# Designing a minibinder against UPF0234 protein CFH19_01064

The target is UPF0234 protein CFH19_01064 from Pseudomonadota.

Target sequence: MASFDIVNRLDYQEIDNAIGNTIREIENRYDFKGSKSSLQRKEKEFIIITEDELKLNQIHGLIISHLVKRKVDPLCISKKNIEKISGSKLRQIYTLIEGIDQSIAKDIVSKIKKLKIKVQVKINGNELRVEGKKKDDLQYVMQTINESNLKIPIQFTNFRD

Starting binder: SEHFTPEEEDRRLDGLARAMVEAMFRARSPAELRRALEGLVANFSRSLRDDARINAKLVMNYFIANQ

A model of the two together, with the target as the first chain:
Amino acid sequence: MASFDIVNRLDYQEIDNAIGNTIREIENRYDFKGSKSSLQRKEKEFIIITEDELKLNQIHGLIISHLVKRKVDPLCISKKNIEKISGSKLRQIYTLIEGIDQSIAKDIVSKIKKLKIKVQVKINGNELRVEGKKKDDLQYVMQTINESNLKIPIQFTNFRD
Amino acid sequence: SEHFTPEEEDRRLDGLARAMVEAMFRARSPAELRRALEGLVANFSRSLRDDARINAKLVMNYFIANQ
Repeated sequence: MASFDIVNRLDYQEIDNAIGNTIREIENRYDFKGSKSSLQRKEKEFIIITEDELKLNQIHGLIISHLVKRKVDPLCISKKNIEKISGSKLRQIYTLIEGIDQSIAKDIVSKIKKLKIKVQVKINGNELRVEGKKKDDLQYVMQTINESNLKIPIQFTNFRD
Repeated sequence: SEHFTPEEEDRRLDGLARAMVEAMFRARSPAELRRALEGLVANFSRSLRDDARINAKLVMNYFIANQ
């Protein structure tokens, strides 16, 4: 009986590295000269403070590029509200998405059951476990999930025989 | 595989992300935005190594999911 886990685990060090690279690029770019932009992670929030929406959008693109360069799936951030704050500045919050919420977990279970192969799928907290006798069936499950265009990052781990 | 140095591929990825941000400003509808983003990825991917293509698709999937 073989098994694996379906997870969404965040690499906070690589996320912070991507933020740091973005900050360094902003500090060295001509088109940000004189900008008073800040980028900071606090727990599961990522916060951008800058002067206007043009700079927010530019920093957004830089963050996505640096996440991908660090092998971090940018679906780990979810864009939230923009707030006007003192000093005529804008604050943009992103939420870091860790784990698999129940709605997405149920969608994954449904997709696996539609394959009509002999595998067991269990929801275990914010993760899933898939078990089966045939490794080819487990590989087919992983391929199906990779192709399903989920709105969160997914990793397959904890492979057992 | 197409041949670019890693530094050239990084610069091209930065250019792709910038173009996608610009498409978000210009697009008048979600359908127009999706078409523009898919076109950018298709043109970007024709001349790059497989890992750069994976990175370009990750960028596109993010912007599509968050439109």

All structures and binding outcomes here come from computation, not measurement.

## Round 1: D14I + Y62F

Binder D14 hydrogen-bonds to target S65 and forms a salt bridge with K69, while lying near the like-charged E25. Binder Y62 hydrogen-bonds to target H60 and packs against H60, I64, P74, L75 and I77.

The calculation disfavors the pair, so the starting design remains the parent. The variant has no reliable placement. Both mutations remove polar groups, and either loss could matter.

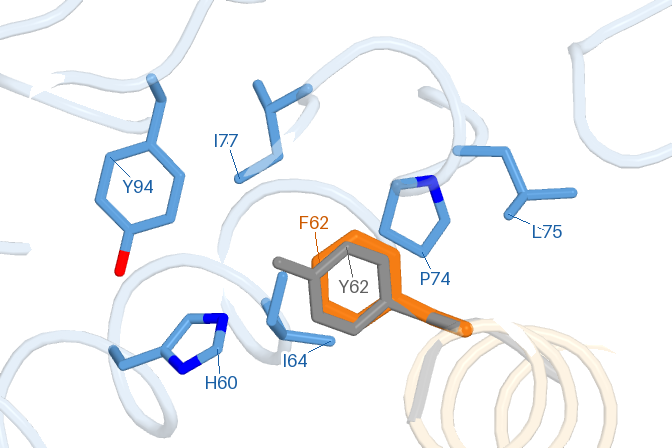
Y62F overlaid on the parent's pose near target H60, I64, P74, L75 and I77, with the old side chain gray, the new one orange and target residues blue. Only one of the repeated predictions is pictured each time, with dashes for its possible hydrogen bonds; the text goes by what most predictions agree on, which may be fewer bonds.

## Round 2: D14V + F63L

Binder D14 again gives up the carboxylate that engages target S65 and K69. Binder F63, in helix 3, rests against target I64.

The variant is predicted to bind worse and is dropped. Its position is uncertain. Both rounds so far put a branched hydrocarbon beside polar target residues, suggesting a mismatch at 14, though neither isolates it.

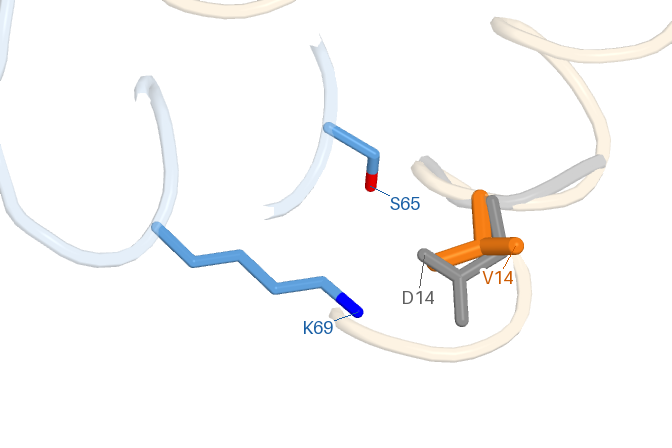
D14V overlaid on the parent's pose, with target S65 and K69.

## Round 3: E2D + N55S

Binder E2 lies in a loop without lasting target contact, and N55 in helix 3 packs against target V68.

The modelled interface is essentially unchanged, and the parent stays. D2 remains uninvolved and S55 only grazes V68. Binder L58 and V59 gain contacts with target D73 and V68 respectively, perhaps compensating.

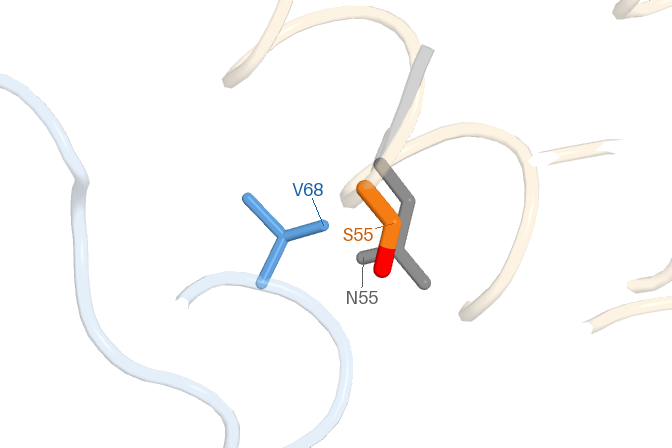
N55S beside target V68.

## Round 4: V59I + Y62F

Binder V59 touches target I64, while Y62 lies along the patch around target P74 and hydrogen-bonds to H60.

Predicted binding holds level, and neither mutation is kept. I59 reaches target V68 as well as I64, and binder F63 moves from I64 to H60. F62 preserves the ring's packing without the hydrogen bond. The hydroxyl seems dispensable here, which points toward D14I as the problem in round 1.

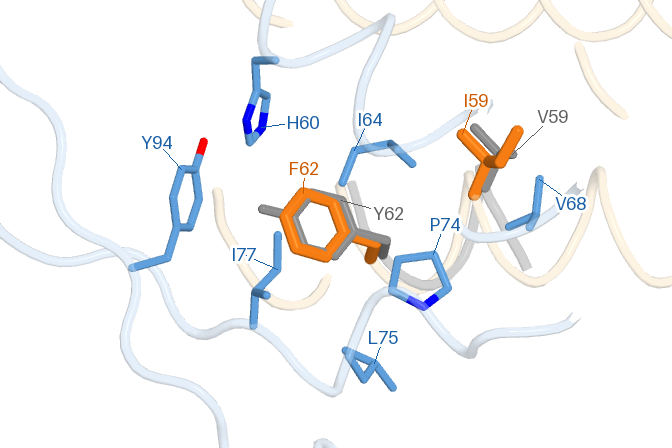
V59I + Y62F with target H60, I64, V68, P74, L75 and I77.

## Round 5: A65R

Binder A65, near the end of helix 3, lightly brushes target L75 and K151.

The modelled interface deteriorates, so alanine stays. No dependable pose emerges. Arginine may be too long for this spot, and its charge could be unwelcome beside K151.

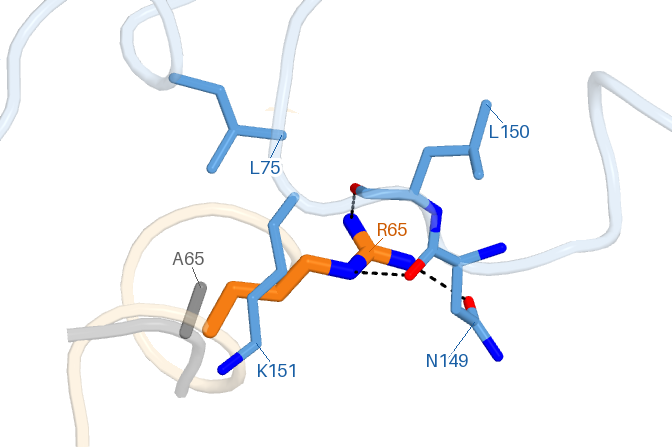
A65R near target L75, N149, L150 and K151.

## Round 6: Y62W + F63T

Both binder rings, Y62 and F63, lean on target I64, with Y62 extending to H60, P74, L75 and I77.

This combination is disfavored by the calculation and discarded. The binder cannot be placed with confidence. Tryptophan might crowd the patch, or the small, polar threonine might leave I64 poorly covered.

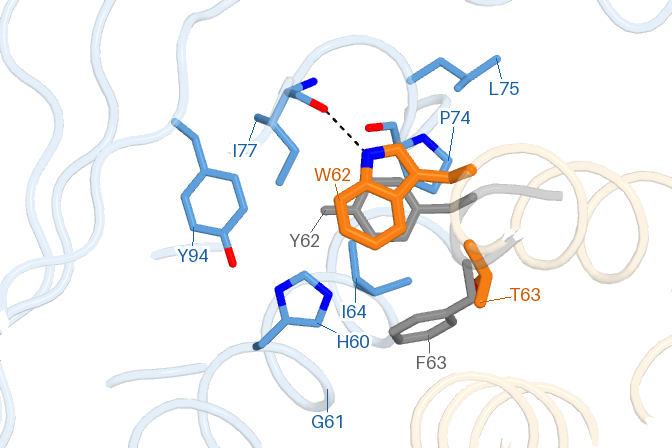
Y62W + F63T near target H60, I64, P74, L75 and I77.

## Round 7: D14N + F25L

Binder D14 sits among target E25, S65 and K69. Binder F25, further along helix 1, just reaches target N57.

The calculation shows no clear preference, leaving the parent in place. N14 hydrogen-bonds to target E25, S65 and K69 and touches L62, while L25 packs against N57. The neutral amide may offset the lost salt bridge by turning repulsion from E25 into a hydrogen bond.

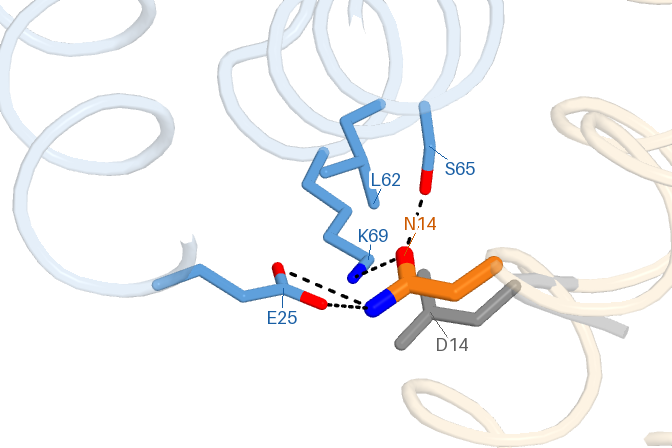
D14N among target E25, L62, S65 and K69.

## Round 8: E38D + L40M

Binder E38 and L40 belong to helix 2, and neither has persistent contact with the target.

The variant is predicted to bind much better and becomes the parent. D38 and M40 also stay off the interface, but the pose shifts. Binder D14 and A17 now pack against target K69, and V21 moves from target N57 to G61. Binder L13 loses its packing on K69, and D14 its hydrogen bond to S65. The effect is presumably indirect, perhaps through how the binder's helices sit together.

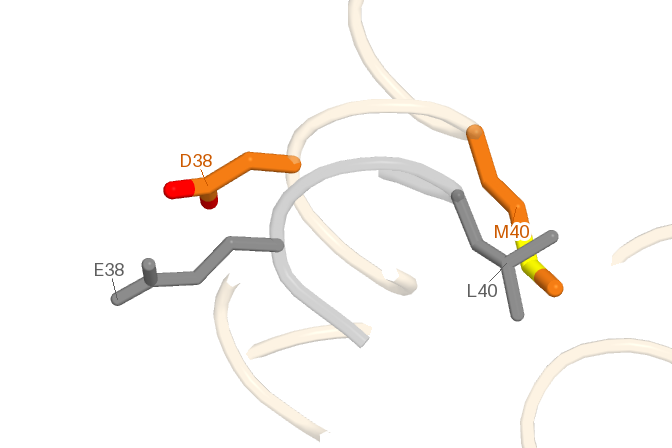
E38D + L40M, with the old binder overlaid on the new pose and no target residue near enough to draw.

## Round 9: R12L + I54T

Binder R12 in helix 1 does not regularly meet the target, whereas I54 in helix 3 packs against target K71.

The modelled interface improves, and both mutations are carried forward. L12 stays clear of the target and T54 still touches K71. Binder A65 gains packing against target L75 and a backbone hydrogen bond to K151, although binder F25 loses packing on target I64 and Y62 on H60. Better seating of the end of helix 3 may explain the gain, but neither mutation can be credited alone.

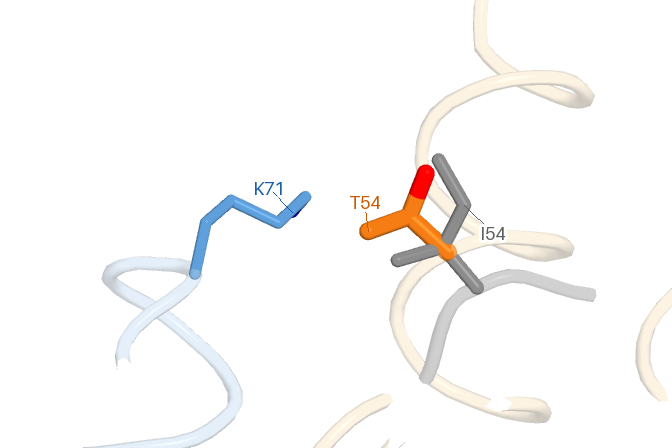
I54T beside target K71.

## Round 10: D51K

Binder D51 packs against target K71 and forms a salt bridge with it.

Predicted binding is worse, and the parent keeps its aspartate. K51 scarcely reaches K71, although binder A17 gains contact with target V68. Replacing an attractive charge pair with like charges is the likely cost.

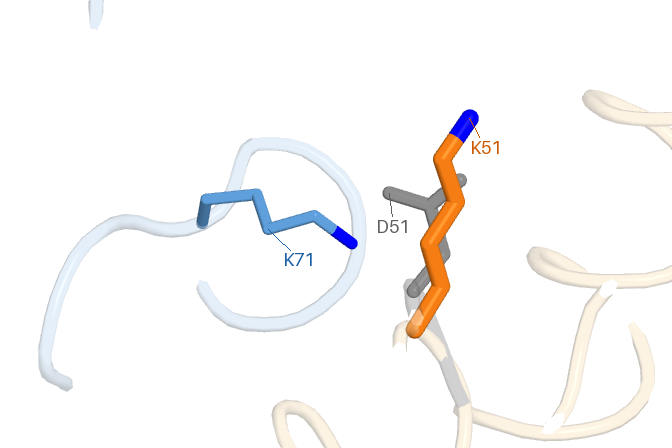
D51K beside target K71.

## Round 11: L13F

Binder L13, in helix 1, makes only glancing contact with target K69.

The calculation strongly disfavors the mutation, and it is not kept. F13 packs against target S65, V68 and K69, but the pose shifts. Binder D10 loses its salt bridge to K69, D14 and A17 lose their packing there, and D14 returns to target S65 and the like-charged E25. The ring apparently pushes helix 1 toward its starting arrangement, costing more than its new contacts provide.

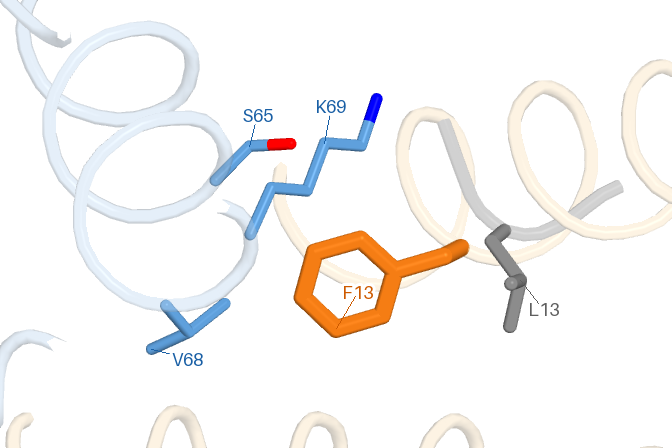
L13F with target S65, V68 and K69, the old binder overlaid on the new pose.

## Round 12: N55F

Binder N55 touches target V68 and hydrogen-bonds to K71.

This mutation is favored by the calculation and joins the parent. F55 packs against target V68, K69 and K71, and binder A17 also reaches V68. Lysines have long hydrocarbon stems, so together with valine they can offer a ring a nonpolar surface. That packing appears to outweigh losing both the hydrogen bond and binder D14's salt bridge to K69.

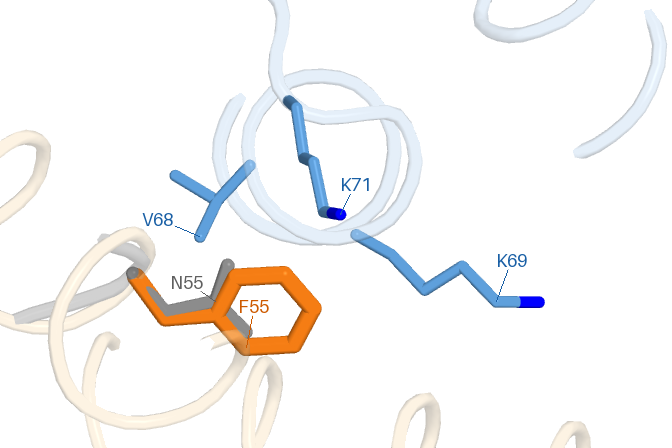
N55F against target V68, K69 and K71.

## Round 13: M40L + F55N

Binder M40 lies away from the interface, while F55 covers target V68, K69 and K71.

The modelled interface deteriorates sharply, so M40 and F55 stay. N55 recovers its hydrogen bond to K71, but the pose shifts. Binder L13 and D14 resume their starting contacts with target K69 and S65, while D10 loses its salt bridge and A17 leaves V68 and K69. Since D38 is still present, this hints that M40 supports the pose from round 8, though its effect is not separated from losing the ring.

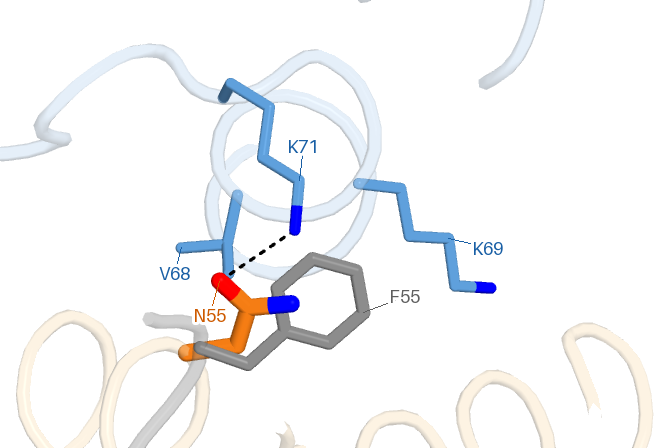
F55N beside target V68, K69 and K71.

## Round 14: M24D + Y62W

Binder M24 skims target I64. Binder Y62 hydrogen-bonds to target H60 and packs against I64, P74 and L75.

The variant is predicted to bind far worse and is set aside. Its placement is unreliable. A charge beside the nonpolar I64 could be costly, as could the larger ring, which also featured in round 6.

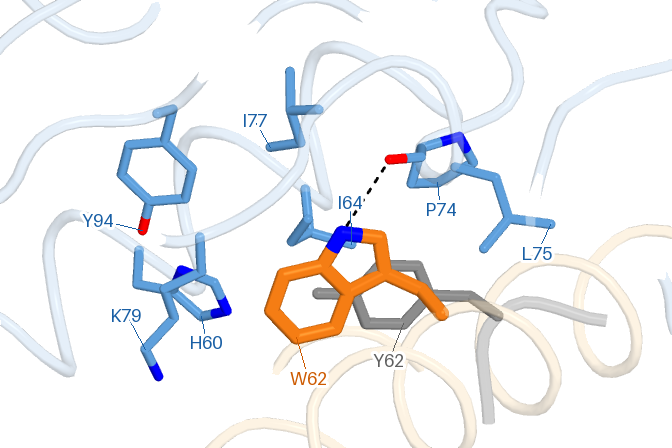
Y62W near target H60, I64, P74, L75 and I77.

## Round 15: V21M + F55E

Binder V21 fits against target G61, I64 and S65, and F55 lies across V68, K69 and K71.

The calculation weighs heavily against the pair, and the parent stands. No trustworthy pose results. Methionine may be too long where the helices approach closely, and glutamate gives up the ring's packing despite complementing the lysines' charge.

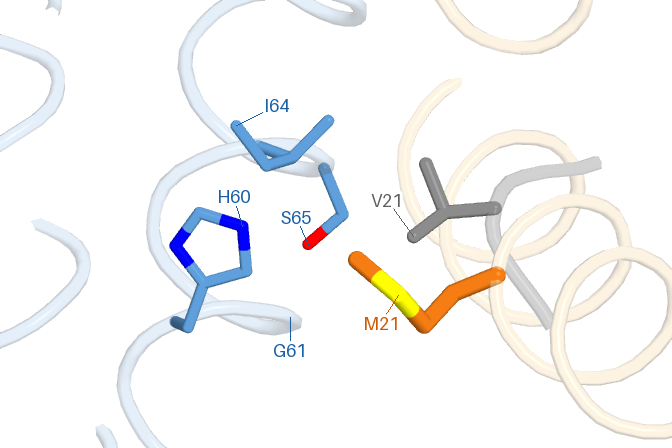
V21M overlaid on the parent's pose, with target H60, G61, I64 and S65.

## Round 16: V21Y + Y62I

Binder V21 contacts target G61, I64 and S65, while Y62 spans target H60, I64, P74 and L75.

The modelled interface worsens, and neither mutation is adopted. Y21 retains G61 and I64, but I62 touches only P74. Binder F25 leaves target H60 and G61, and L58 leaves P74. New contacts from binder D14 to target K69 and binder N61 to target D73 apparently cannot make up for the thinner packing.

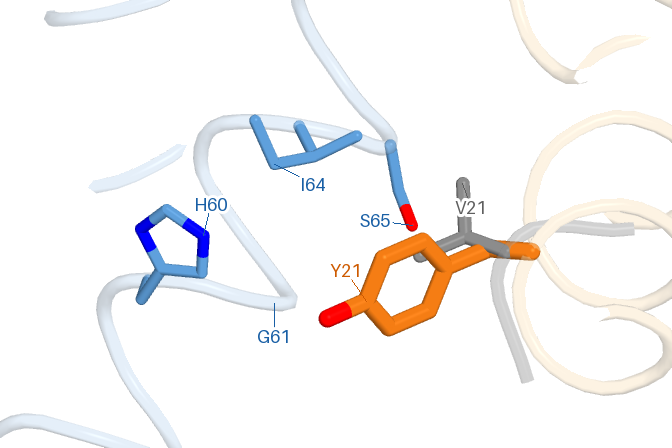
V21Y near target H60, G61, I64 and S65.

## The resulting design

The best design, from round 12, carries R12L + E38D + L40M + I54T + N55F. It is predicted to bind far better than the start, with a confidently modelled interface.

Final binder: SEHFTPEEEDRLLDGLARAMVEAMFRARSPAELRRALDGMVANFSRSLRDDARTFAKLVMNYFIANQ

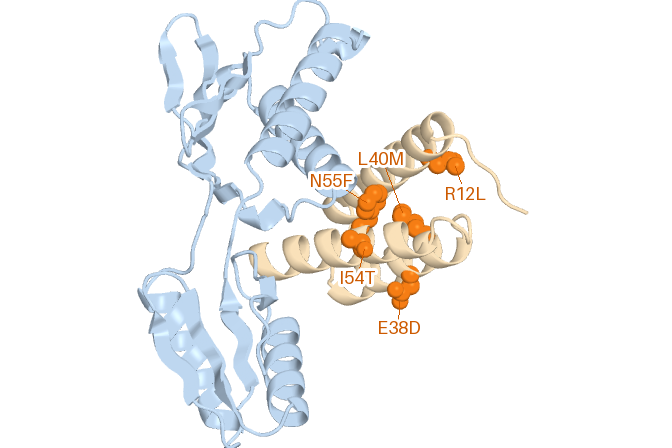
The final complex, with the target pale blue, the binder pale orange and side chains that differ from the start as orange spheres.

## What this target wants

The predictions favor nonpolar packing from binder helices 1 and 3 along the target helix from H60 to K69 and the adjoining stretch through L75. Binder A17 and V21 supply compact side chains, with F25 against target H60 and G61. Phenylalanine at binder 55 covers target V68, K69 and K71, supported by L58 and V59 on V68. Binder 62 appears to want a tyrosine or phenylalanine ring over target I64, P74 and L75, and the small binder A65 lets the backbone reach target K151.

Acidic binder residues suit the target's lysines in the model, with D10 pairing with K69 and D51 with K71. Binder R18 pairs with target E25. Away from the interface, D38 and M40 are favored together.

The calculations argue against phenylalanine at binder 13, lysine at 51 and arginine at 65. Branched hydrocarbons at 14, larger residues at 21, aspartate at 24, glutamate at 55, tryptophan or isoleucine at 62, and leucine or threonine at 63 also look risky, although each was tested only alongside another mutation.